The target is an SRPBCC domain-containing protein from Mucilaginibacter. Its binding site spans helices, strands and loops, with hydrophobic side chains in the middle of a polar, partly charged surface.

Target sequence: MMINNEMIFTKDLPNKKINVVRDFAAPLADVWAAWTEPELLDQWWAPRPYRAETKIMDFREGGMWIYAMIGPQGDSTLCKELFKTIAVQDRITNAVSFCDEEYKDNPDFPVMYWNKGFEAKGDATTVNIEITFDSEADLQTIISMGFEEGFKMGMGNLDELLAK

The starting binder is a 64-residue helical miniprotein: MKRRPLTKEEREYIADFFREVFKKAQEEYGMSKEEIAKLKKKLLILYGETEAFKEIFKEVLDEL

Computed backbone of the complex, before any changes:
């Protein structure tokens, strides 16, 4: 019973942040790859019955990940992650937004600022994530849209991917 | 030859997901009916503004 698969999701509205902690039954290198390689991300990132399809992955500081979230009826929405800092197998900071076909942020939706940490725990890995927002209202918009529920589904997809 | 219909399994899966979303919006976040209507619009834009999703959202919101 060394791995707790339960996602810990904590909202801190006054400080405009969300904290997530999740353990994965896989070595650090495998978890890191799953969070950074587009062919792996495309397999687990989207909650079913949606799928992710990477358009651009420029994995470097100042680079970006552009992907489509494609629904079961063929409709799609574009998402963008702009990489700020990357410490290999340790930490990534990035800005996350919905975007248009020219990869410009959609101003109707908040930007999320992620700080993802990866820590080996024996043969397992803990991922801890701090997500911050420009305002409390932006945080409330994101959580009201089902972010926790969707992210939890993605975490389960990742368990399945890592068990292969 | 347009959009394929959702399977029964897909439809129920999606409906269950949004039941949780809208239930939390009302019960945990205290959103008014007006705020939930705005949320519905945003969700349709993100997840797909299709007749299937409009029907699902109507069903789920009628249950609140």
């Amino acid at each position: 019973m060394m791995i707790n698969n339960e996602m810990i999701f904590t909202k801190d509205l006054p400080n405009k942040k969300i904290n997530v902690v999740r353990d994965f039954a896989a070595p650090l290198a495998d978890v890191w790859a799953a969070w950074t390689e587009p062919e792996l991300l495309d397999q687990w990132w989207a909650p079913r019955p949606y799928r992710a399809e990477t358009k651009i992955m420029d994995f470097r500081e100042g680079g970006m990940w552009i992907y489509a979230m494609i629904g079961p009826q063929g409709d799609s929405t574009l998402c963008k992650e702009l990489f700020k800092t990357i410490a290999v197998q340790d930490r990534i900071t990035n800005a996350v937004s919905f975007c248009d076909e020219e990869y410009k942020d959609n101003p109707d939706f908040p930007v999320m600022y992620w700080n993802k940490g990866f820590e080996a725990k024996g043969d397992a890995t803990t991922v801890n994530i701090e997500i911050t927002f420009d305002s409390e209202a932006d945080l409330q918009t994101i959580i009201s849209m089902g972010f926790e529920e969707g992210f939890k589904m993605g975490m389960g997809n990742l368990d399945e991917l890592l068990a292969k | 030859m347009k959009r394929r219909p959702l399977t029964k399994e897909e439809r129920e899966y999606i409906a269950d997901f949004f039941r949780e979303v809208f239930k939390k919006a009302q019960e945990e976040y205290g959103m008014s009916k007006e705020e939930i209507a705005k949320l519905k619009k945003k969700l349709l834009i993100l997840y797909g503004e299709t007749e299937a999703f409009k029907e699902i959202f109507k069903e789920v919101l009628d249950e609140l």

All structures and binding effects here are computed, and would need confirming by experiment.

## Y29->F + Y47->R

Binder Y29 rests against target I143 and S144, while binder Y47 lies against target Y50 and makes a backbone hydrogen bond with it. This variant is predicted to bind less avidly than the starting design. F29 trades S144 for Q140, and R47 keeps both links to Y50. Losing a hydroxyl or an aromatic ring could be responsible.

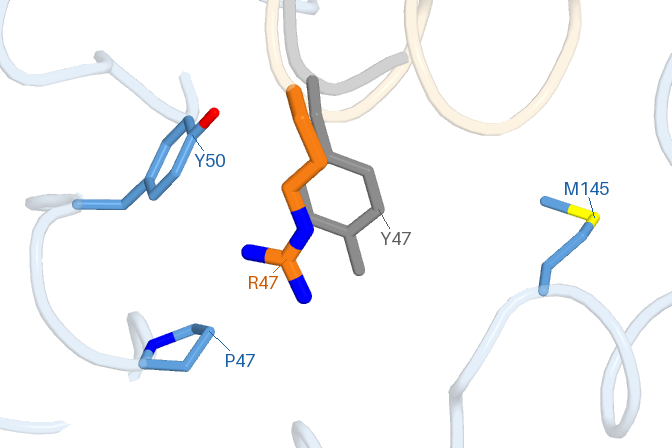
Y47->R near target P47, Y50 and M145, with the old side chain gray, the new one orange and target residues blue. Only one of the repeated predictions is pictured each time, with dashes for its possible hydrogen bonds; the discussion ignores those that don't recur across predictions.

## F53->M

Binder F53, in the third helix, leans on target Y50. Predicted affinity goes up, and this variant becomes the current lead. M53 only grazes Y50, but binder E10 gains contact with target P49 and P72, and binder F17 with target G146. The flexible methionine may let the first helix settle more comfortably.

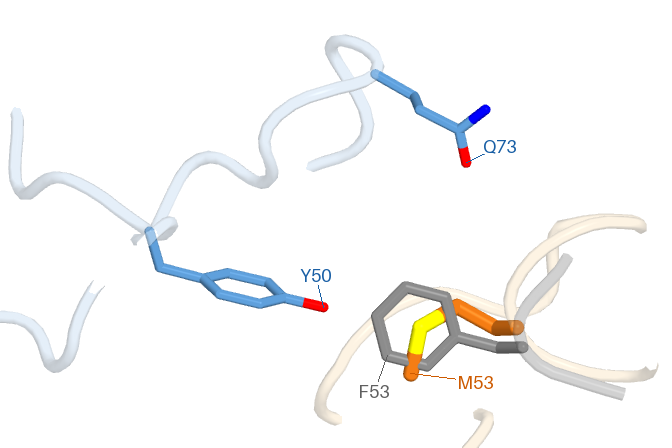
F53->M beside target Y50 and Q73.

## I45->N

Binder I45, in the second helix, touches target F109. With asparagine here, the binder is expected to bind equally well, so the lead stays. N45 just brushes target T77 and F109, suggesting that this hydrophobic contact contributes little.

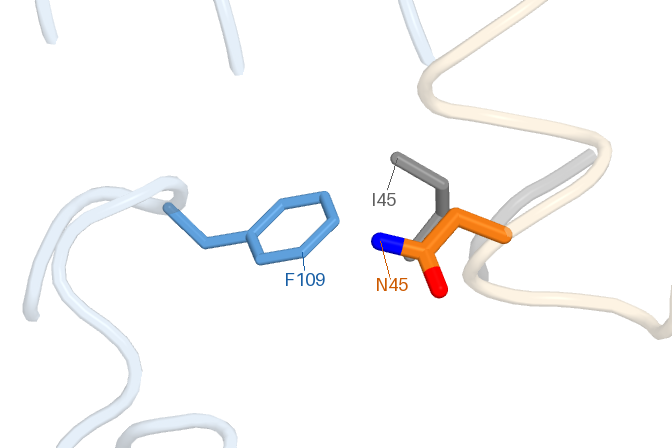
I45->N beside target F109.

## V21->A + E28->D

In the first helix, binder V21 sits on target G146 and binder E28 forms a salt bridge with target K11. Relative to the current lead, these edits make the modelled interaction much weaker. D28 keeps the bridge, whereas A21 hardly reaches the target. Lost packing is a plausible cause, though this pair cannot separate the edits.

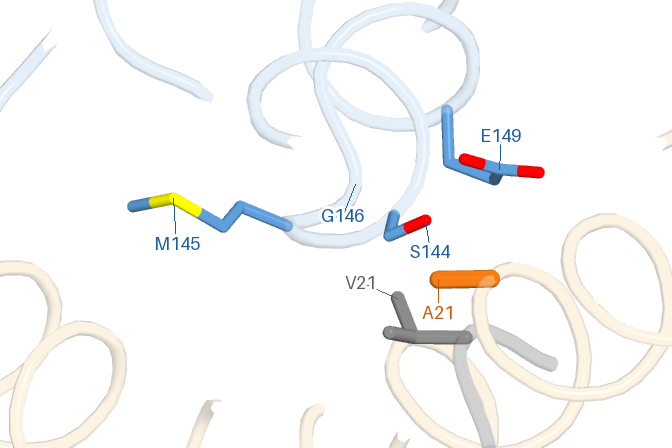
V21->A near target S144, M145, G146 and E149.

## Y47->P

Binder Y47 meets target Y50 through both packing and a backbone hydrogen bond. With proline in place, predicted binding is far worse. The new residue still touches Y50, but the hydrogen bond disappears. Proline has neither an amide hydrogen nor an aromatic face, and both losses may matter.

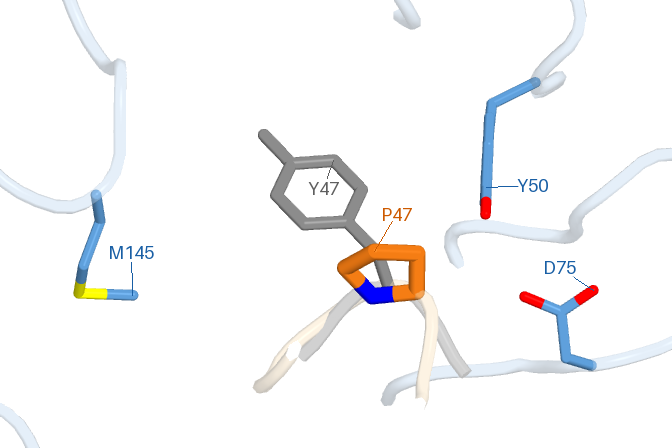
Y47->P near target Y50, D75 and M145.

## V21->A

Binder V21, which covers target G146, now changes alone. The binder's computed grip loosens greatly, showing that this edit needs no help from E28->D. A21 makes only faint contact with target G146 and E149. Glycine has no side chain, so the binder probably has to supply the bulk that fills this spot.

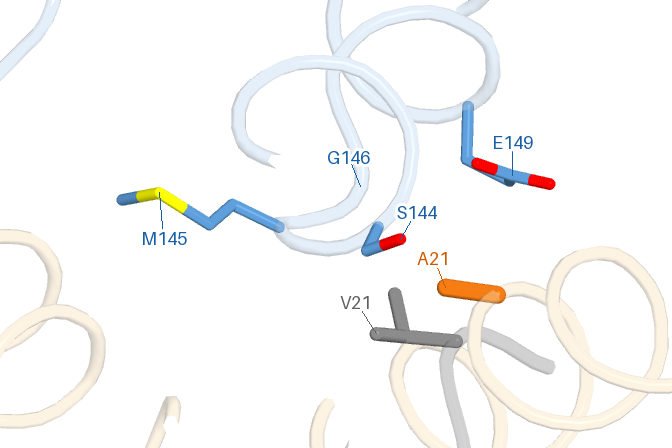
V21->A against target S144, M145, G146 and E149.

## R3->Q + Y47->W

Binder R3 touches target Q73 and hydrogen-bonds to its backbone, and binder Y47 lies against target Y50. This variant is predicted to bind about as well as the current lead, which is retained. Q3 nearly loses Q73, while W47 keeps the backbone bond and spreads across target P47, Y50 and M69. Another aromatic seems acceptable here, although the edits could offset each other.

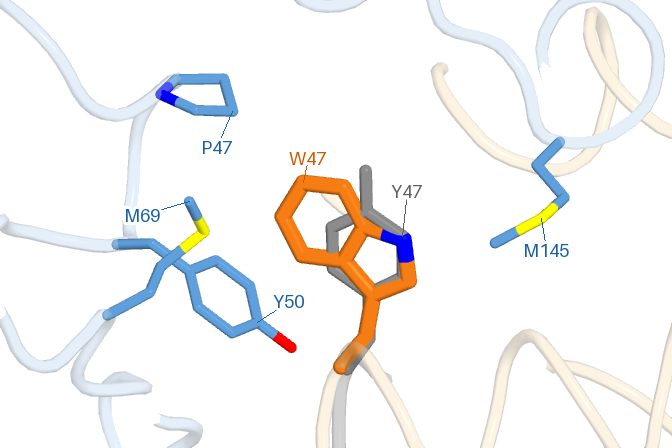
Y47->W among target P47, Y50, M69 and M145.

## L46->V

Binder L46 contacts target T77 and F98, with a backbone hydrogen bond to T77. Predicted affinity rises, and the edit is carried forward. V46 preserves the bond and nestles among target F98, F109 and M145, while binder K42 also reaches M145. The shorter, branched side chain appears to fit this hydrophobic cluster more snugly.

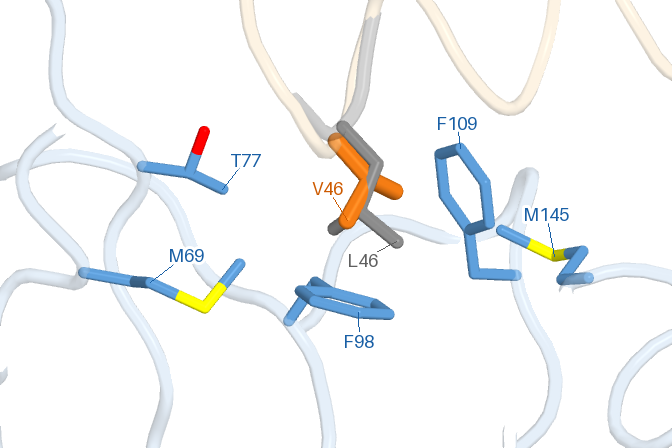
L46->V among target M69, T77, F98, F109 and M145.

## E10->Y + L39->V

Binder E10 lightly touches target P49 and P72, and binder L39 rests on target S144 and M145. With both edits, the binder is expected to bind far worse. Y10 presses against the prolines and V39 keeps leucine's partners, but binder R4 and L6 lose P72, and binder I14 loses P49. Tyrosine may crowd its neighbors out, or valine may be too short.

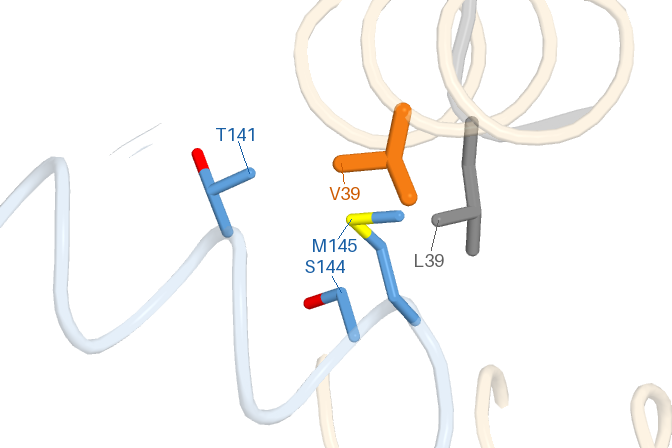
L39->V near target T141, S144 and M145.

## L39->A

Binder L39 reaches from the second helix to target S144 and M145. Alanine makes the modelled interaction much weaker than the lead's. A39 loses M145 and scarcely meets S144, which binder Y29 also releases. Leucine's length probably helps seal this patch.

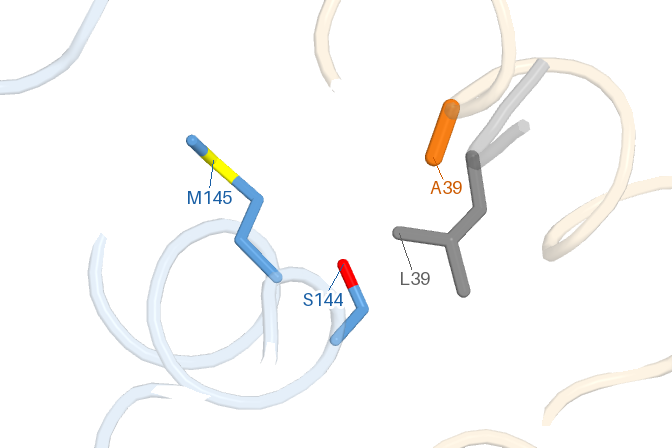
L39->A beside target S144 and M145.

## K42->R

Binder K42 hydrogen-bonds to the backbone of target D108 and runs along target F109, T141 and M145. With arginine in place, predicted binding is about the same, and lysine stays. R42 drops the hydrogen bond but retains the packing, hinting that the long side chain matters more than that bond.

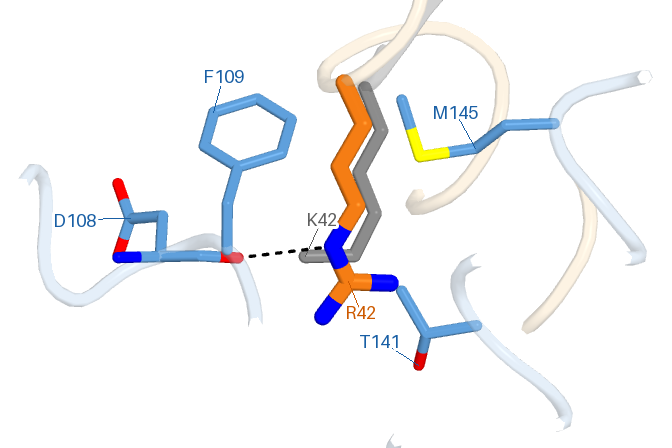
K42->R among target D108, F109, T141 and M145.

## K24->E + K42->L

Binder K24 forms salt bridges with target E148 and E149, while binder K42 spans target D108, F109, T141 and M145. The computed grip becomes far looser. The binder shifts, E24 finds target K11 but sits near two like charges, and L42 retains only F109. Charge repulsion and lost reach could both contribute.

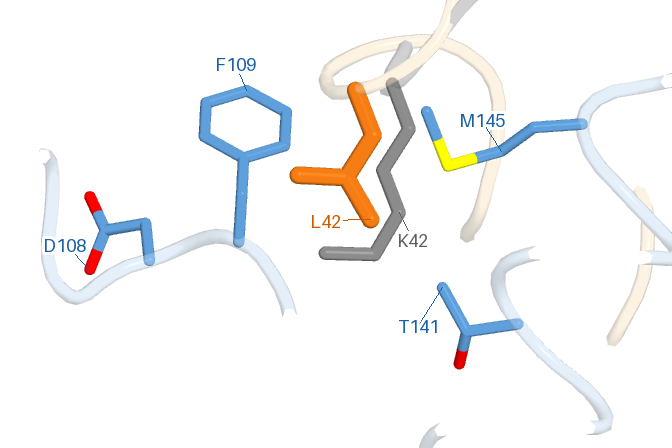
K42->L near target D108, F109, T141 and M145.

## P5->S

Binder P5, in the opening loop, skims target Q73. The serine variant is expected to bind about as avidly as the current lead and is not kept. S5 has the same marginal contact, so proline's rigidity seems dispensable.

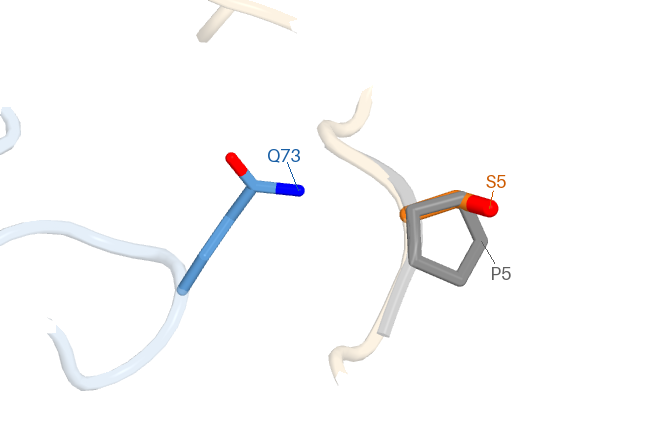
P5->S beside target Q73.

## G48->R

Binder G48, in the loop after the second helix, makes glancing contact with target D75. Predicted affinity falls sharply. The variant cannot be placed reliably on the target, so its contacts are unknown. Although arginine might seem a natural partner for aspartate, this turn may need glycine's small size or backbone freedom.

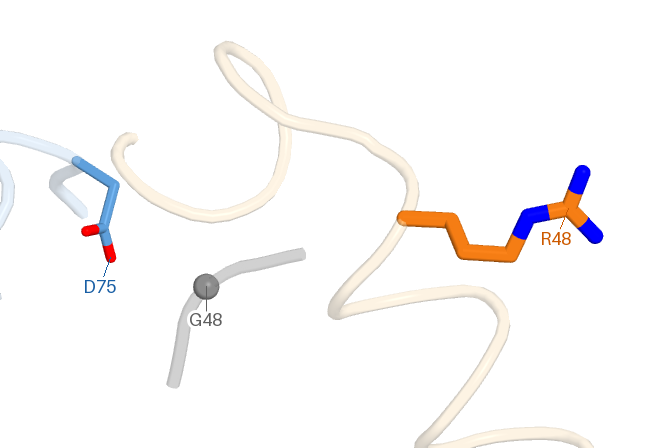
G48->R near target D75, with the variant laid onto the earlier design's pose.

## Y47->K

In the current lead, binder Y47 touches target Y50 and M69 and makes its backbone bond with Y50. With lysine, the binder is expected to bind far worse. K47 keeps both links to Y50 but loses M69. The backbone bond is apparently not enough, and the arginine, proline and tryptophan variants also fit a preference for a broad aromatic face.

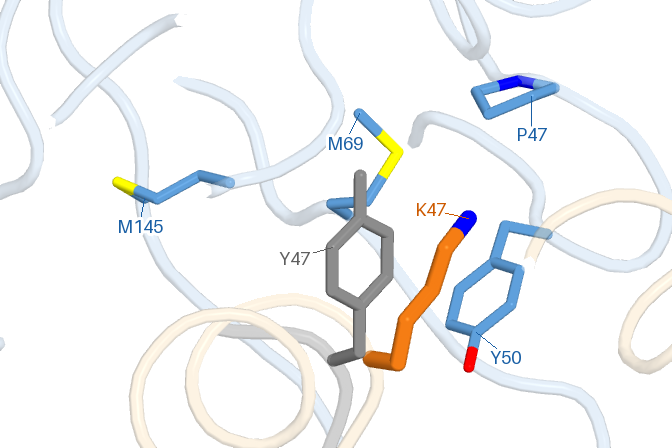
Y47->K among target P47, Y50, M69 and M145.

## P5->K + Y13->E

Binder P5 lies at the fringe of target Q73, and binder Y13 rests against target R48 and P49. The modelled interaction is stronger, and both edits join the current lead. K5 remains peripheral, while E13 forms a salt bridge with R48. That charge pairing is the likelier explanation, but neither edit is tested alone.

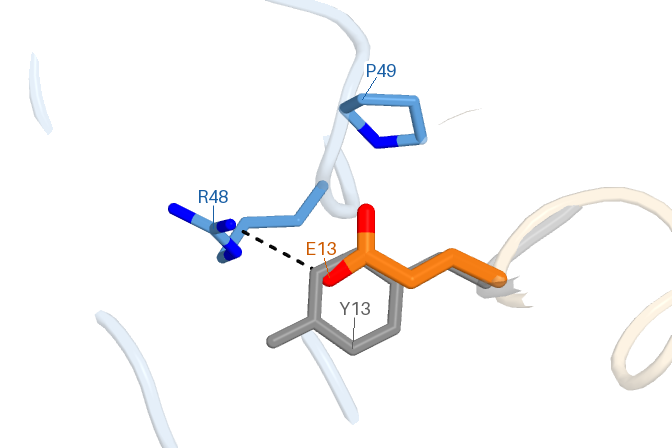
Y13->E beside target R48 and P49.

## L39->F + G48->L

Binder L39 covers target S144 and M145, and binder G48 sits just within reach of target D75. With these edits in place, predicted binding is far worse. No dependable binding arrangement emerges. The result echoes the earlier replacement of G48, so it says little about phenylalanine at position 39.

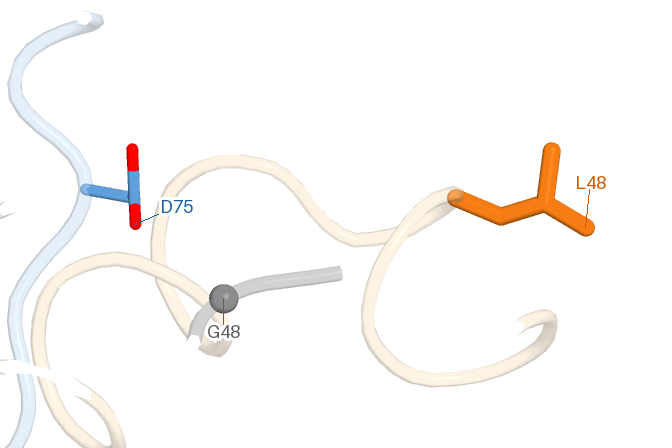
G48->L near target D75, with the variant laid onto the earlier design's pose.

## M31->I

Binder M31, in the loop between the first two helices, touches target S144. Isoleucine loosens the computed grip. I31 only brushes target Q140 and S144, and binder K24 loses its salt bridge with target E149. Methionine's longer, unbranched chain may reach the surface more easily.

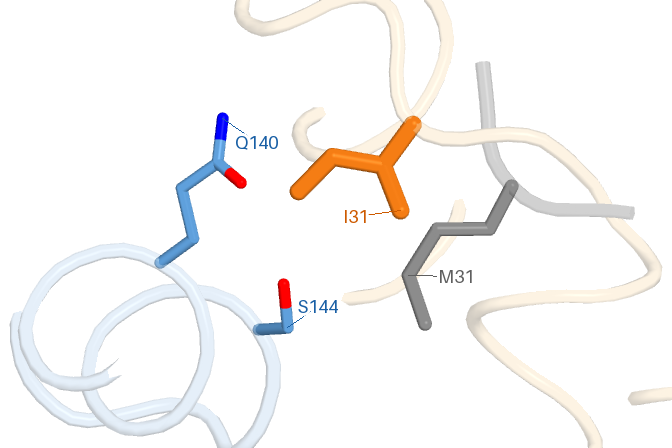
M31->I near target Q140 and S144.

## V46->W

Binder V46 sits among target F98, F109 and M145, with a backbone bond to target T77. The tryptophan variant is predicted to bind less avidly than the current lead. W46 adds packing against target M69 and T77 but loses F109, and binder I45 and V21 lose their links to T77 and G146, respectively. As valine also outperforms leucine, this pocket probably prefers a compact occupant.

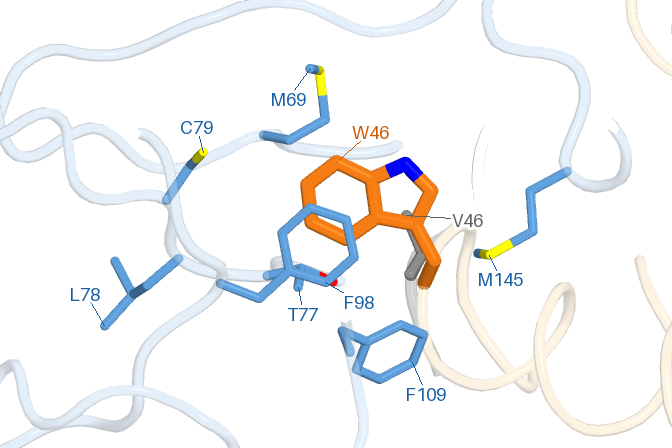
V46->W among target M69, T77, L78, C79, F98, F109 and M145.

## What this target wants

The best design combines P5->K, Y13->E, L46->V and F53->M. It is predicted to bind far better than the start, with a confidently modelled interface.

Final sequence: MKRRKLTKEEREEIADFFREVFKKAQEEYGMSKEEIAKLKKKLLIVYGETEAMKEIFKEVLDEL

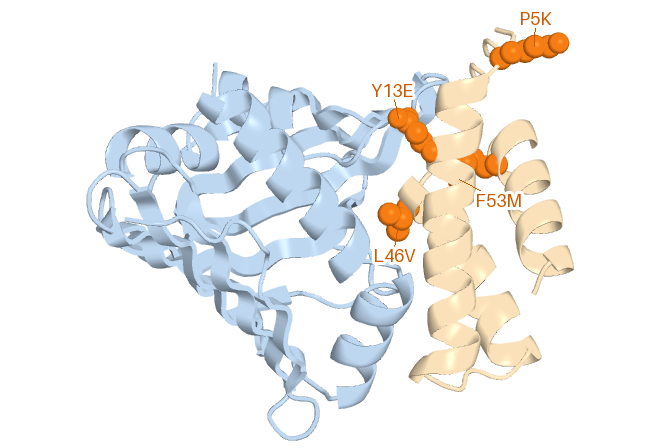
The final complex, with the target pale blue, the binder pale orange and the side chains that differ from the start as orange spheres.

The predictions favor hydrophobic side chains of well-matched size: binder V21 over target G146, binder L39 against target S144 and M145, and a compact valine at binder position 46 among target F98, F109 and M145. Binder position 47 appears to want an aromatic against target Y50 and M69, with its backbone hydrogen bond intact. Methionine is preferred to isoleucine at binder position 31 and to phenylalanine at 53, and a long lysine or arginine suits 42.

Complementary charges also seem favored, with binder E13 facing target R48 and binder K24 facing target E148 and E149, though both inferences rest on paired edits. Binder positions 5 and 45 look tolerant.

The predictions argue against shrinking binder V21 or L39 to alanine, putting a bulky ring at 46, placing proline or lysine at 47, or replacing binder G48 with a large side chain.